The target was a restriction endonuclease from an unclassified Mesorhizobium, possibly a single domain of it.

Target sequence: MGRLLLLWQDASISTKSIDVSCDLPAAIGLGRATIGCAHVYNQRARGFAATAPLIIGRSMHSSISSHCAGAERVPKAAQAEITQVIAAIDVVAGRGTAPRIRDQFITGLKGRGWSGEVPVSRDSDMTITSMKDGIGLCMQTGNMARMYADLIKLQTLYLDNAITAAVIVLPSQPLALQIGDNIAQATRLERELEIFRKAYHVPTLLIALE

Starting antibody Fv, with VH and VL each numbered sequentially: VH: EVQLEQSGAELMKPGASVKISCKATGYTLTDYAMEWIKQRPGHSLEWIGEISLAAGETYYNEKVKGKVTFTADASSNTAYMQLSSLTSEDSAVYYCARRDSGFDYWGQGTTLTVSS VL: DIELTQSPATLSVTPGDSVSLSCRASQSVRFNLHWYQQKSHESPRLLIKYVSFLESGIPSRFSGSGSGTDFTLSINSVETEDFGVYFCQQRLIGEATFGGGTKLDIK

Predicted complex (target, then binder):
Amino acid sequence: MGRLLLLWQDASISTKSIDVSCDLPAAIGLGRATIGCAHVYNQRARGFAATAPLIIGRSMHSSISSHCAGAERVPKAAQAEITQVIAAIDVVAGRGTAPRIRDQFITGLKGRGWSGEVPVSRDSDMTITSMKDGIGLCMQTGNMARMYADLIKLQTLYLDNAITAAVIVLPSQPLALQIGDNIAQATRLERELEIFRKAYHVPTLLIALE
Amino acid sequence: EVQLEQSGAELMKPGASVKISCKATGYTLTDYAMEWIKQRPGHSLEWIGEISLAAGETYYNEKVKGKVTFTADASSNTAYMQLSSLTSEDSAVYYCARRDSGFDYWGQGTTLTVSS
Amino acid sequence: DIELTQSPATLSVTPGDSVSLSCRASQSVRFNLHWYQQKSHESPRLLIKYVSFLESGIPSRFSGSGSGTDFTLSINSVETEDFGVYFCQQRLIGEATFGGGTKLDIK
Repeated sequence: MGRLLLLWQDASISTKSIDVSCDLPAAIGLGRATIGCAHVYNQRARGFAATAPLIIGRSMHSSISSHCAGAERVPKAAQAEITQVIAAIDVVAGRGTAPRIRDQFITGLKGRGWSGEVPVSRDSDMTITSMKDGIGLCMQTGNMARMYADLIKLQTLYLDNAITAAVIVLPSQPLALQIGDNIAQATRLERELEIFRKAYHVPTLLIALE
Repeated sequence: EVQLEQSGAELMKPGASVKISCKATGYTLTDYAMEWIKQRPGHSLEWIGEISLAAGETYYNEKVKGKVTFTADASSNTAYMQLSSLTSEDSAVYYCARRDSGFDYWGQGTTLTVSS
Repeated sequence: DIELTQSPATLSVTPGDSVSLSCRASQSVRFNLHWYQQKSHESPRLLIKYVSFLESGIPSRFSGSGSGTDFTLSINSVETEDFGVYFCQQRLIGEATFGGGTKLDIK
């Protein structure tokens, strides 16, 4: 209980700031470059940075990219849980394996207290994949057009104050090519989020499966 | 088809220890966090804590620090809660519950009576 | 520590009445609020998750509303099987907290 409060504490945030446009990322007195995770994504020119595995697992790798200060807004404990779950996936990637990858990922999240599907609105059967402690999560291993629906769903929840930040988990381009045709992939989404910056301004951590 | 079956009622003397079991059927225990809740007669529900077998972690309400220990046996799909140094204030119904987007499945409860 | 205060403590109604049960949090829990029903001699049952989303199998006469610190469970046209105690529960971060409960009694 004290551990979770410290992980969610606002000690790393002097003033909460939600950027409606990514042109003014969370200007919380520290500036963009003073937050540890900001160095990672600024250094990589908006690219993905490899996660450091603390887990003995060795099957699936991951890398991260930050949108609208997502790496600052998603608590480190949540990031660690998600990357540990990814590292425990033992499916060898290939065509037709996406369902097994998704099943192991969702099972691993639920075992760490993440929810099942969360409705986007009381009047709709649209859902996001999971949620924990105000962090909404979408995993997308299907057709690439579905990435954009995930963005709209997360933006809706964010504007409704149902989430404070988001995580999107999807294949890297090489992995997407291994599992099917026209599969959602992280590098494309990252580039397109620059174009959509004003329309999608949820603090979001992109996690690429590798 | 998901069920949580708890061990039966216990009558204990002050100072003893007791271990309450919660057997899960219809799902694998490591796939969800397990919660433990206390309810004294005429009182509200009190969250005791959580065990995440997948993460290898336990979390306890500060009020029960030192009183309660959670364990689990994946091979029998069973979670356990041990209460030590029993007092009359430990007399309650104890529930296990599965965490999803709330506590979606509950055990039937285990009544613990501590009397001299 | 987030405290949940439910009111009234007891509500006596006749079947067919519509009722509203209040839950107030000592600080914002956003949408991290769930409702449970406990009938006499039974385990609690999840009714509503995330303020307003009915759990599968829960009758549509139940609804939830609110956000932040003030939440309401509504029962439209109470039926005899609805009598019991209703608890709100929050879990914004880590620790779960339950309200004191509202007992729904037959008048």

All structures were predicted, and every effect on binding was computed from them rather than measured.

## Round 1: VL G94L

The replacement VL G94L, in CDR-L3, was predicted to impair binding severely. G94 had only grazed target D133, and the leucine variant could not be placed reliably on the target. The loop may need glycine's small size or backbone flexibility. The starting design remained the baseline.

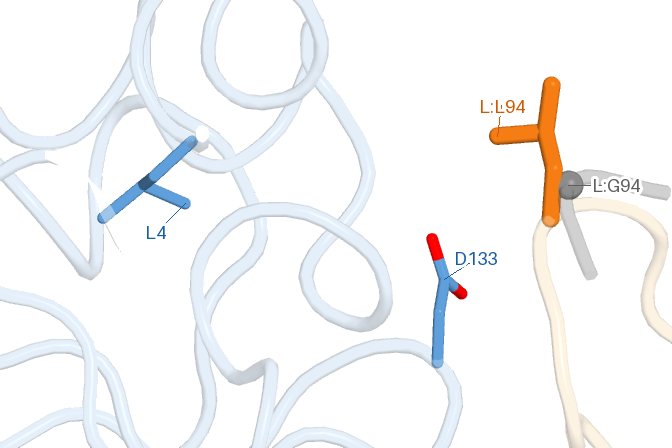
VL G94L near target L4 and D133, with the old side chain gray, the new one orange and target residues blue. Each close-up shows one of several predicted models, with close polar atoms joined by dashes; some don't hold up in repeat predictions, and the text doesn't count them.

## Round 2: VH Y59H

With VH Y59H, in CDR-H2, the design ranked worse and was set aside. Y59 had made no consistent contact with the target, and the histidine variant had no dependable binding mode, so the contacts did not explain the decline.

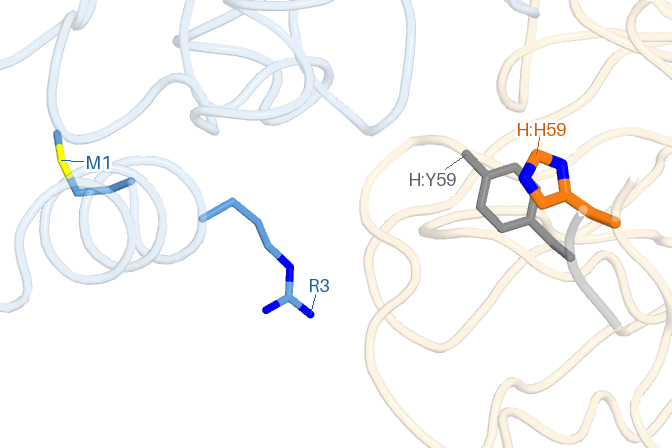
VH Y59H with target M1 and R3.

## Round 3: VH A55E

VH A55E made the design much less likely to bind, by the model, and was dropped. This CDR-H2 alanine had rested against target R112 in a helix. Glutamate could in principle pair with arginine, but no reliable complex emerged, suggesting that a long, charged side chain fitted poorly.

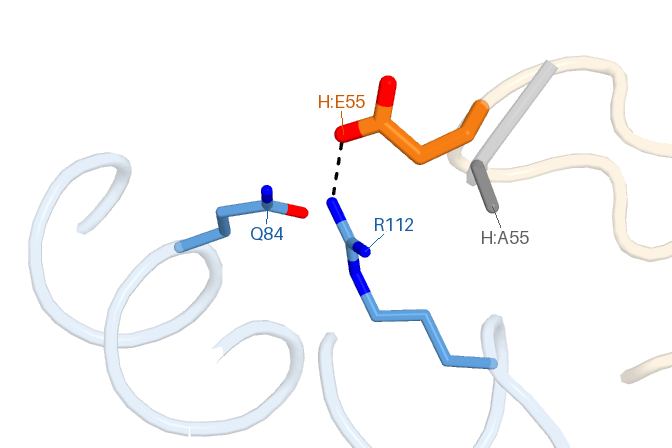
VH A55E beside target Q84 and R112.

## Round 4: VL F53I and I93G

Together, VL F53I and VL I93G ranked far worse, and neither was kept. F53 in CDR-L2 had lain against target loop residues P119, S121 and R122, while I93 in CDR-L3 had only brushed target D133. The variant's placement was uncertain. Losing the broad aromatic face may have mattered, but the two effects could not be separated.

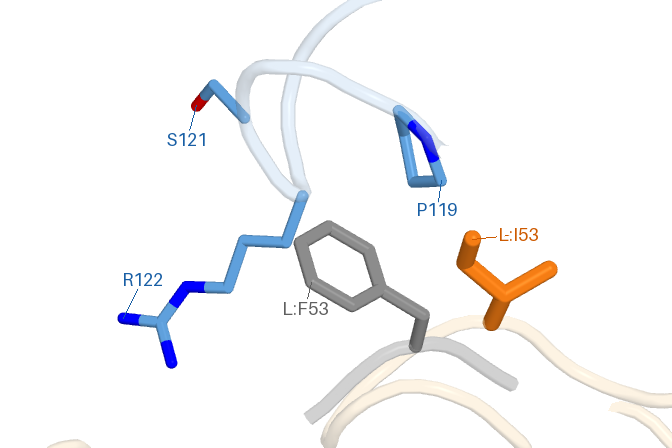
VL F53I with target P119, S121 and R122.

## Round 5: VH A55R

A large loss of binding was predicted for VH A55R, which was discarded. Alanine's contact with target R112 again gave way to an unreliable complex. Since both charges had fared badly here, side-chain bulk was a likelier cause than the sign of the charge.

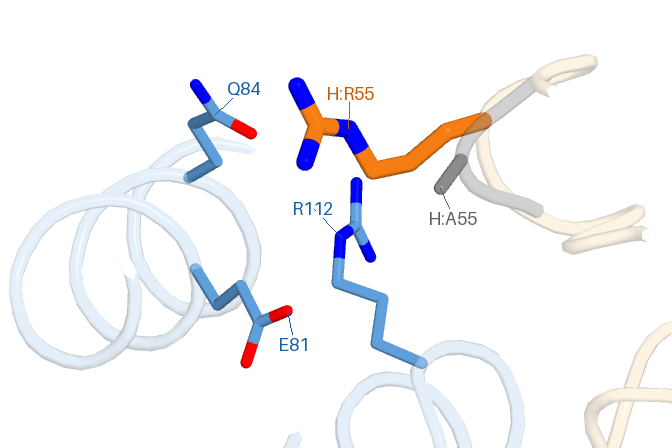
VH A55R among target E81, Q84 and R112.

## Round 6: VL G94F

VL G94F ranked far below the baseline and was not retained. Glycine's marginal contact with target D133 was replaced by no trustworthy arrangement at all. Both leucine and phenylalanine were thus disfavored, consistent with limited room or a loop shape that depends on glycine.

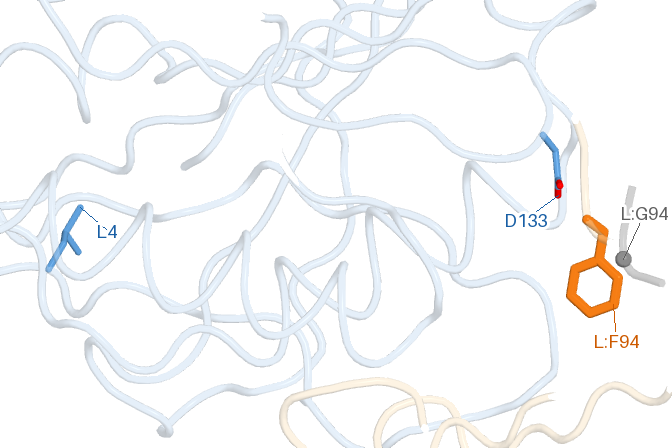
VL G94F near target L4 and D133.

## Round 7: VH E57D

The CDR-H2 replacement VH E57D was predicted to impair binding, and the baseline stood. Aspartate kept the negative charge on a shorter side chain. E57 had lacked a persistent target contact and the variant did not settle convincingly, leaving the cause unclear.

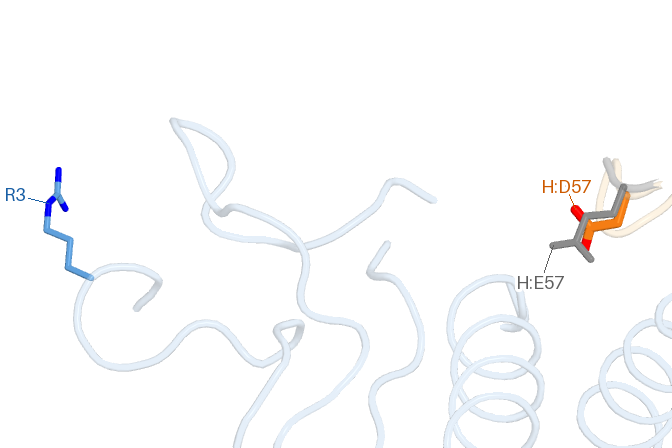
VH E57D with target R3.

## Round 8: VL R91Y

By the model, VL R91Y was less likely to bind, so arginine stayed. This CDR-L3 residue had not engaged the target consistently, and the tyrosine variant could not be positioned with any certainty. An indirect effect on the loop was possible, but no contact showed it.

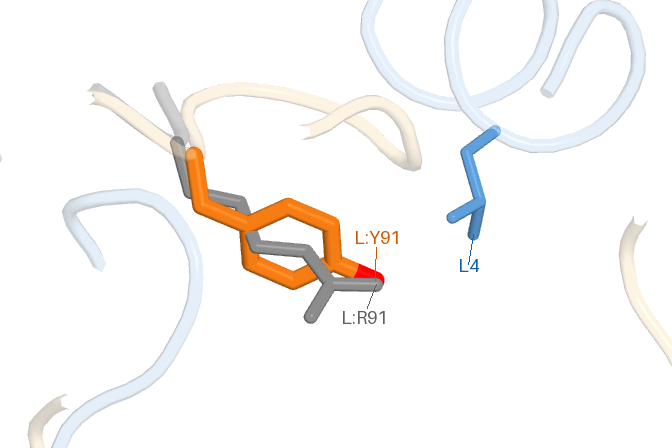
VL R91Y laid onto the earlier design's pose, with target L4.

## Round 9: VH D31W

VH D31W, in CDR-H1, left predicted binding essentially unchanged and was not adopted. Like aspartate, tryptophan lay against target T107 and formed a backbone-to-backbone hydrogen bond with target G111. That bond needs no particular side chain, which may explain the tolerance. A new hydrogen bond from the VH A54 backbone to target R112 brought no evident benefit.

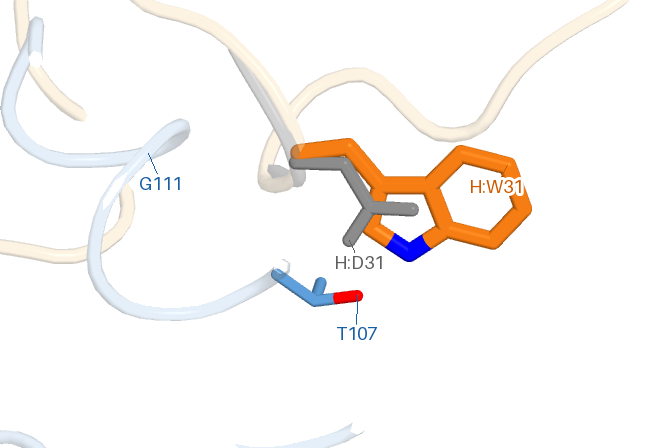
VH D31W beside target T107 and G111.

## Round 10: VH S52E

The design carrying VH S52E ranked worse and was rejected. This CDR-H2 serine had hydrogen-bonded to the backbone of target G111, whereas the glutamate variant gave no well-defined complex. Glutamate is longer and normally cannot donate a side-chain hydrogen bond, so it probably could not stand in for the hydroxyl.

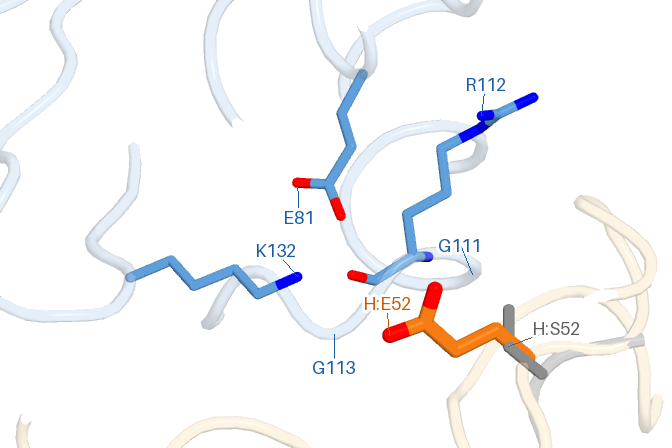
VH S52E with target E81, G111, R112, G113 and K132.

## Round 11: VH A33V

VH A33V, in CDR-H1, was predicted to improve binding greatly and became the new baseline. Alanine had scarcely reached target K110, G111 and G113; valine sat against target R112. Its two additional methyl groups plausibly filled space near the end of the helix. The VH A54 backbone also bonded to target R112, although that bond had appeared in round 9 without a gain.

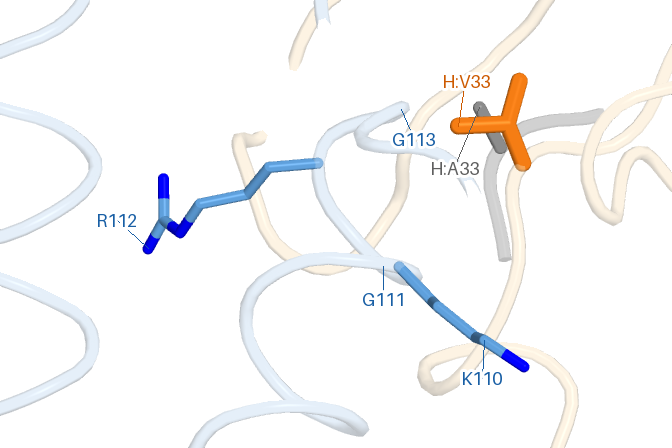
VH A33V facing target K110, G111, R112 and G113.

## Round 12: VH V33N

Against the new baseline, VH V33N ranked far worse, and valine was retained. Valine's close contact with target R112 was lost, and asparagine only skimmed target K110 through G113. Since asparagine is similar in size to valine, the position appeared to favor a branched, nonpolar side chain over added volume alone.

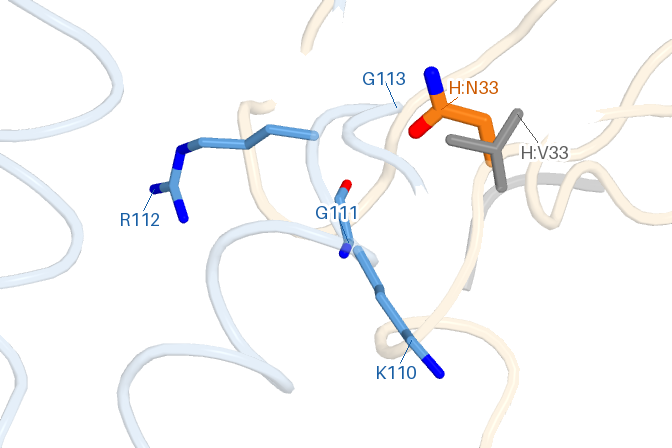
VH V33N facing target K110, G111, R112 and G113.

## Round 13: VL S52F and F53W

The CDR-L2 pair VL S52F and VL F53W made binding more likely, by the model, and both joined the baseline. S52 had contacted only target R122, whereas F52 covered target P119, S121 and R122. F53 had contacted only target P119 in the preceding baseline, whereas W53 reached target E117, V118, P119 and T127. The backbone of framework residue VL G64 also gained a hydrogen bond to target R122.

Aromatic rings pack well against proline and the aliphatic parts of long side chains, so broader coverage of this loop probably helped. Neither replacement was tested alone.

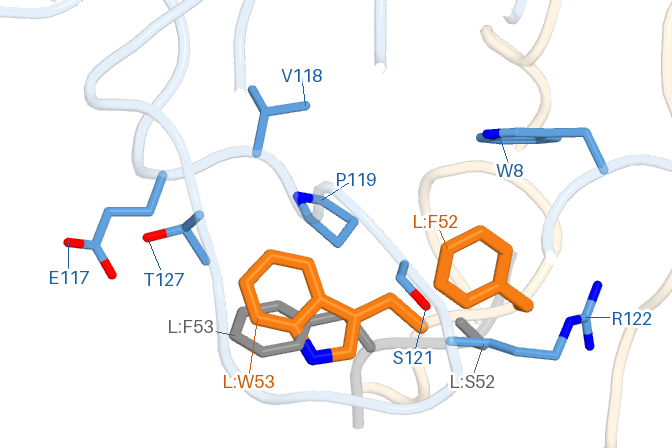
VL S52F and F53W along target E117, V118, P119, S121, R122 and T127.

## Round 14: VL F31I

With VL F31I, in CDR-L1, the design ranked better, and the replacement was carried forward. Phenylalanine had contacted target A162; isoleucine kept that contact and added target M131, a strand residue. VL Y50 gained a hydrogen bond to target S115, while contacts were lost between VH V33 and target R112 and between VL W53 and target V118. The smaller, branched side chain may have fitted the nonpolar patch better and let the interface shift.

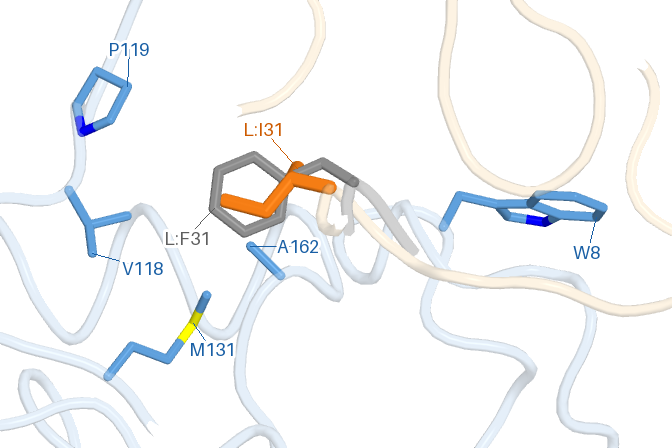
VL F31I with target V118, P119, M131 and A162.

## Round 15: VL Y50M

Binding was predicted to weaken with VL Y50M, in CDR-L2, so tyrosine was kept. Y50 had hydrogen-bonded to target S115 and lain against target V118, P119 and M131. Methionine retained only the V118 contact, and VH S101 lost its hydrogen bond to the target G116 backbone. Methionine has neither a ring nor a hydroxyl, and both probably contributed.

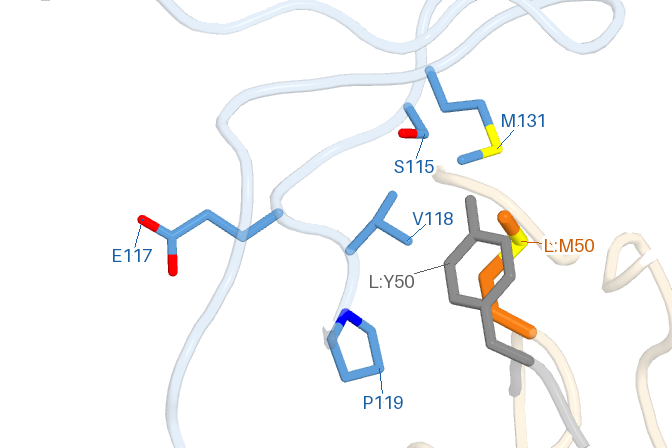
VL Y50M with target S115, E117, V118, P119 and M131.

## Final design

The best design was that of round 14, combining VH A33V with VL F31I, S52F and F53W. It ranked far better than the start, and its interface was modelled with confidence.

Final sequence: VH: EVQLEQSGAELMKPGASVKISCKATGYTLTDYVMEWIKQRPGHSLEWIGEISLAAGETYYNEKVKGKVTFTADASSNTAYMQLSSLTSEDSAVYYCARRDSGFDYWGQGTTLTVSS VL: DIELTQSPATLSVTPGDSVSLSCRASQSVRINLHWYQQKSHESPRLLIKYVFWLESGIPSRFSGSGSGTDFTLSINSVETEDFGVYFCQQRLIGEATFGGGTKLDIK

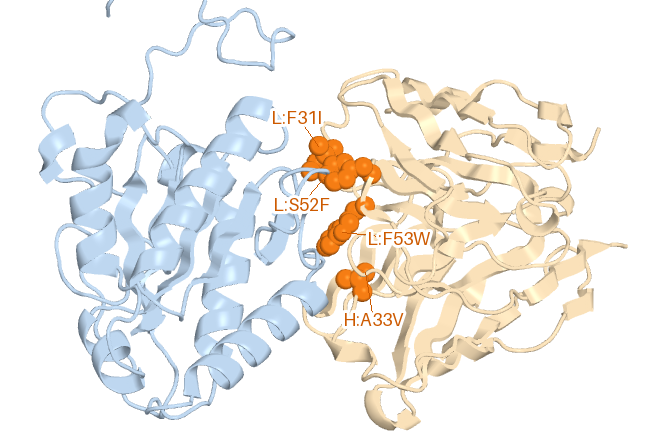
The final complex, with the target pale blue, the binder pale orange and side chains that differ from the start as orange spheres.

## What the predictions favored

At the target's helix end and adjoining loop, T107 to G116, the predictions favored compact side chains and hydrogen bonds to the target backbone. Valine was preferred at VH 33, although its R112 contact did not persist, along with serine at VH 52 and alanine at VH 55. In CDR-H3, VH R99 bonded to the target G113 backbone, VH D100 and S101 bonded to that of G116, and VH D100 formed a salt bridge with target K110; these positions were not varied. VH 31 tolerated either aspartate or tryptophan.

Along target S115 to R122, the predictions favored aromatics: tyrosine at VL 50 and, as a pair, phenylalanine at VL 52 and tryptophan at VL 53. Against target M131 and A162, isoleucine was preferred to phenylalanine at VL 31.

The predictions argued against long, charged residues at VH 52 and 55, asparagine at VH 33, methionine at VL 50 and bulk at VL 94. They also favored retaining VH E57, VH Y59 and VL R91, for reasons the contacts did not reveal, even though VH E57 ended up near the like-charged target E81.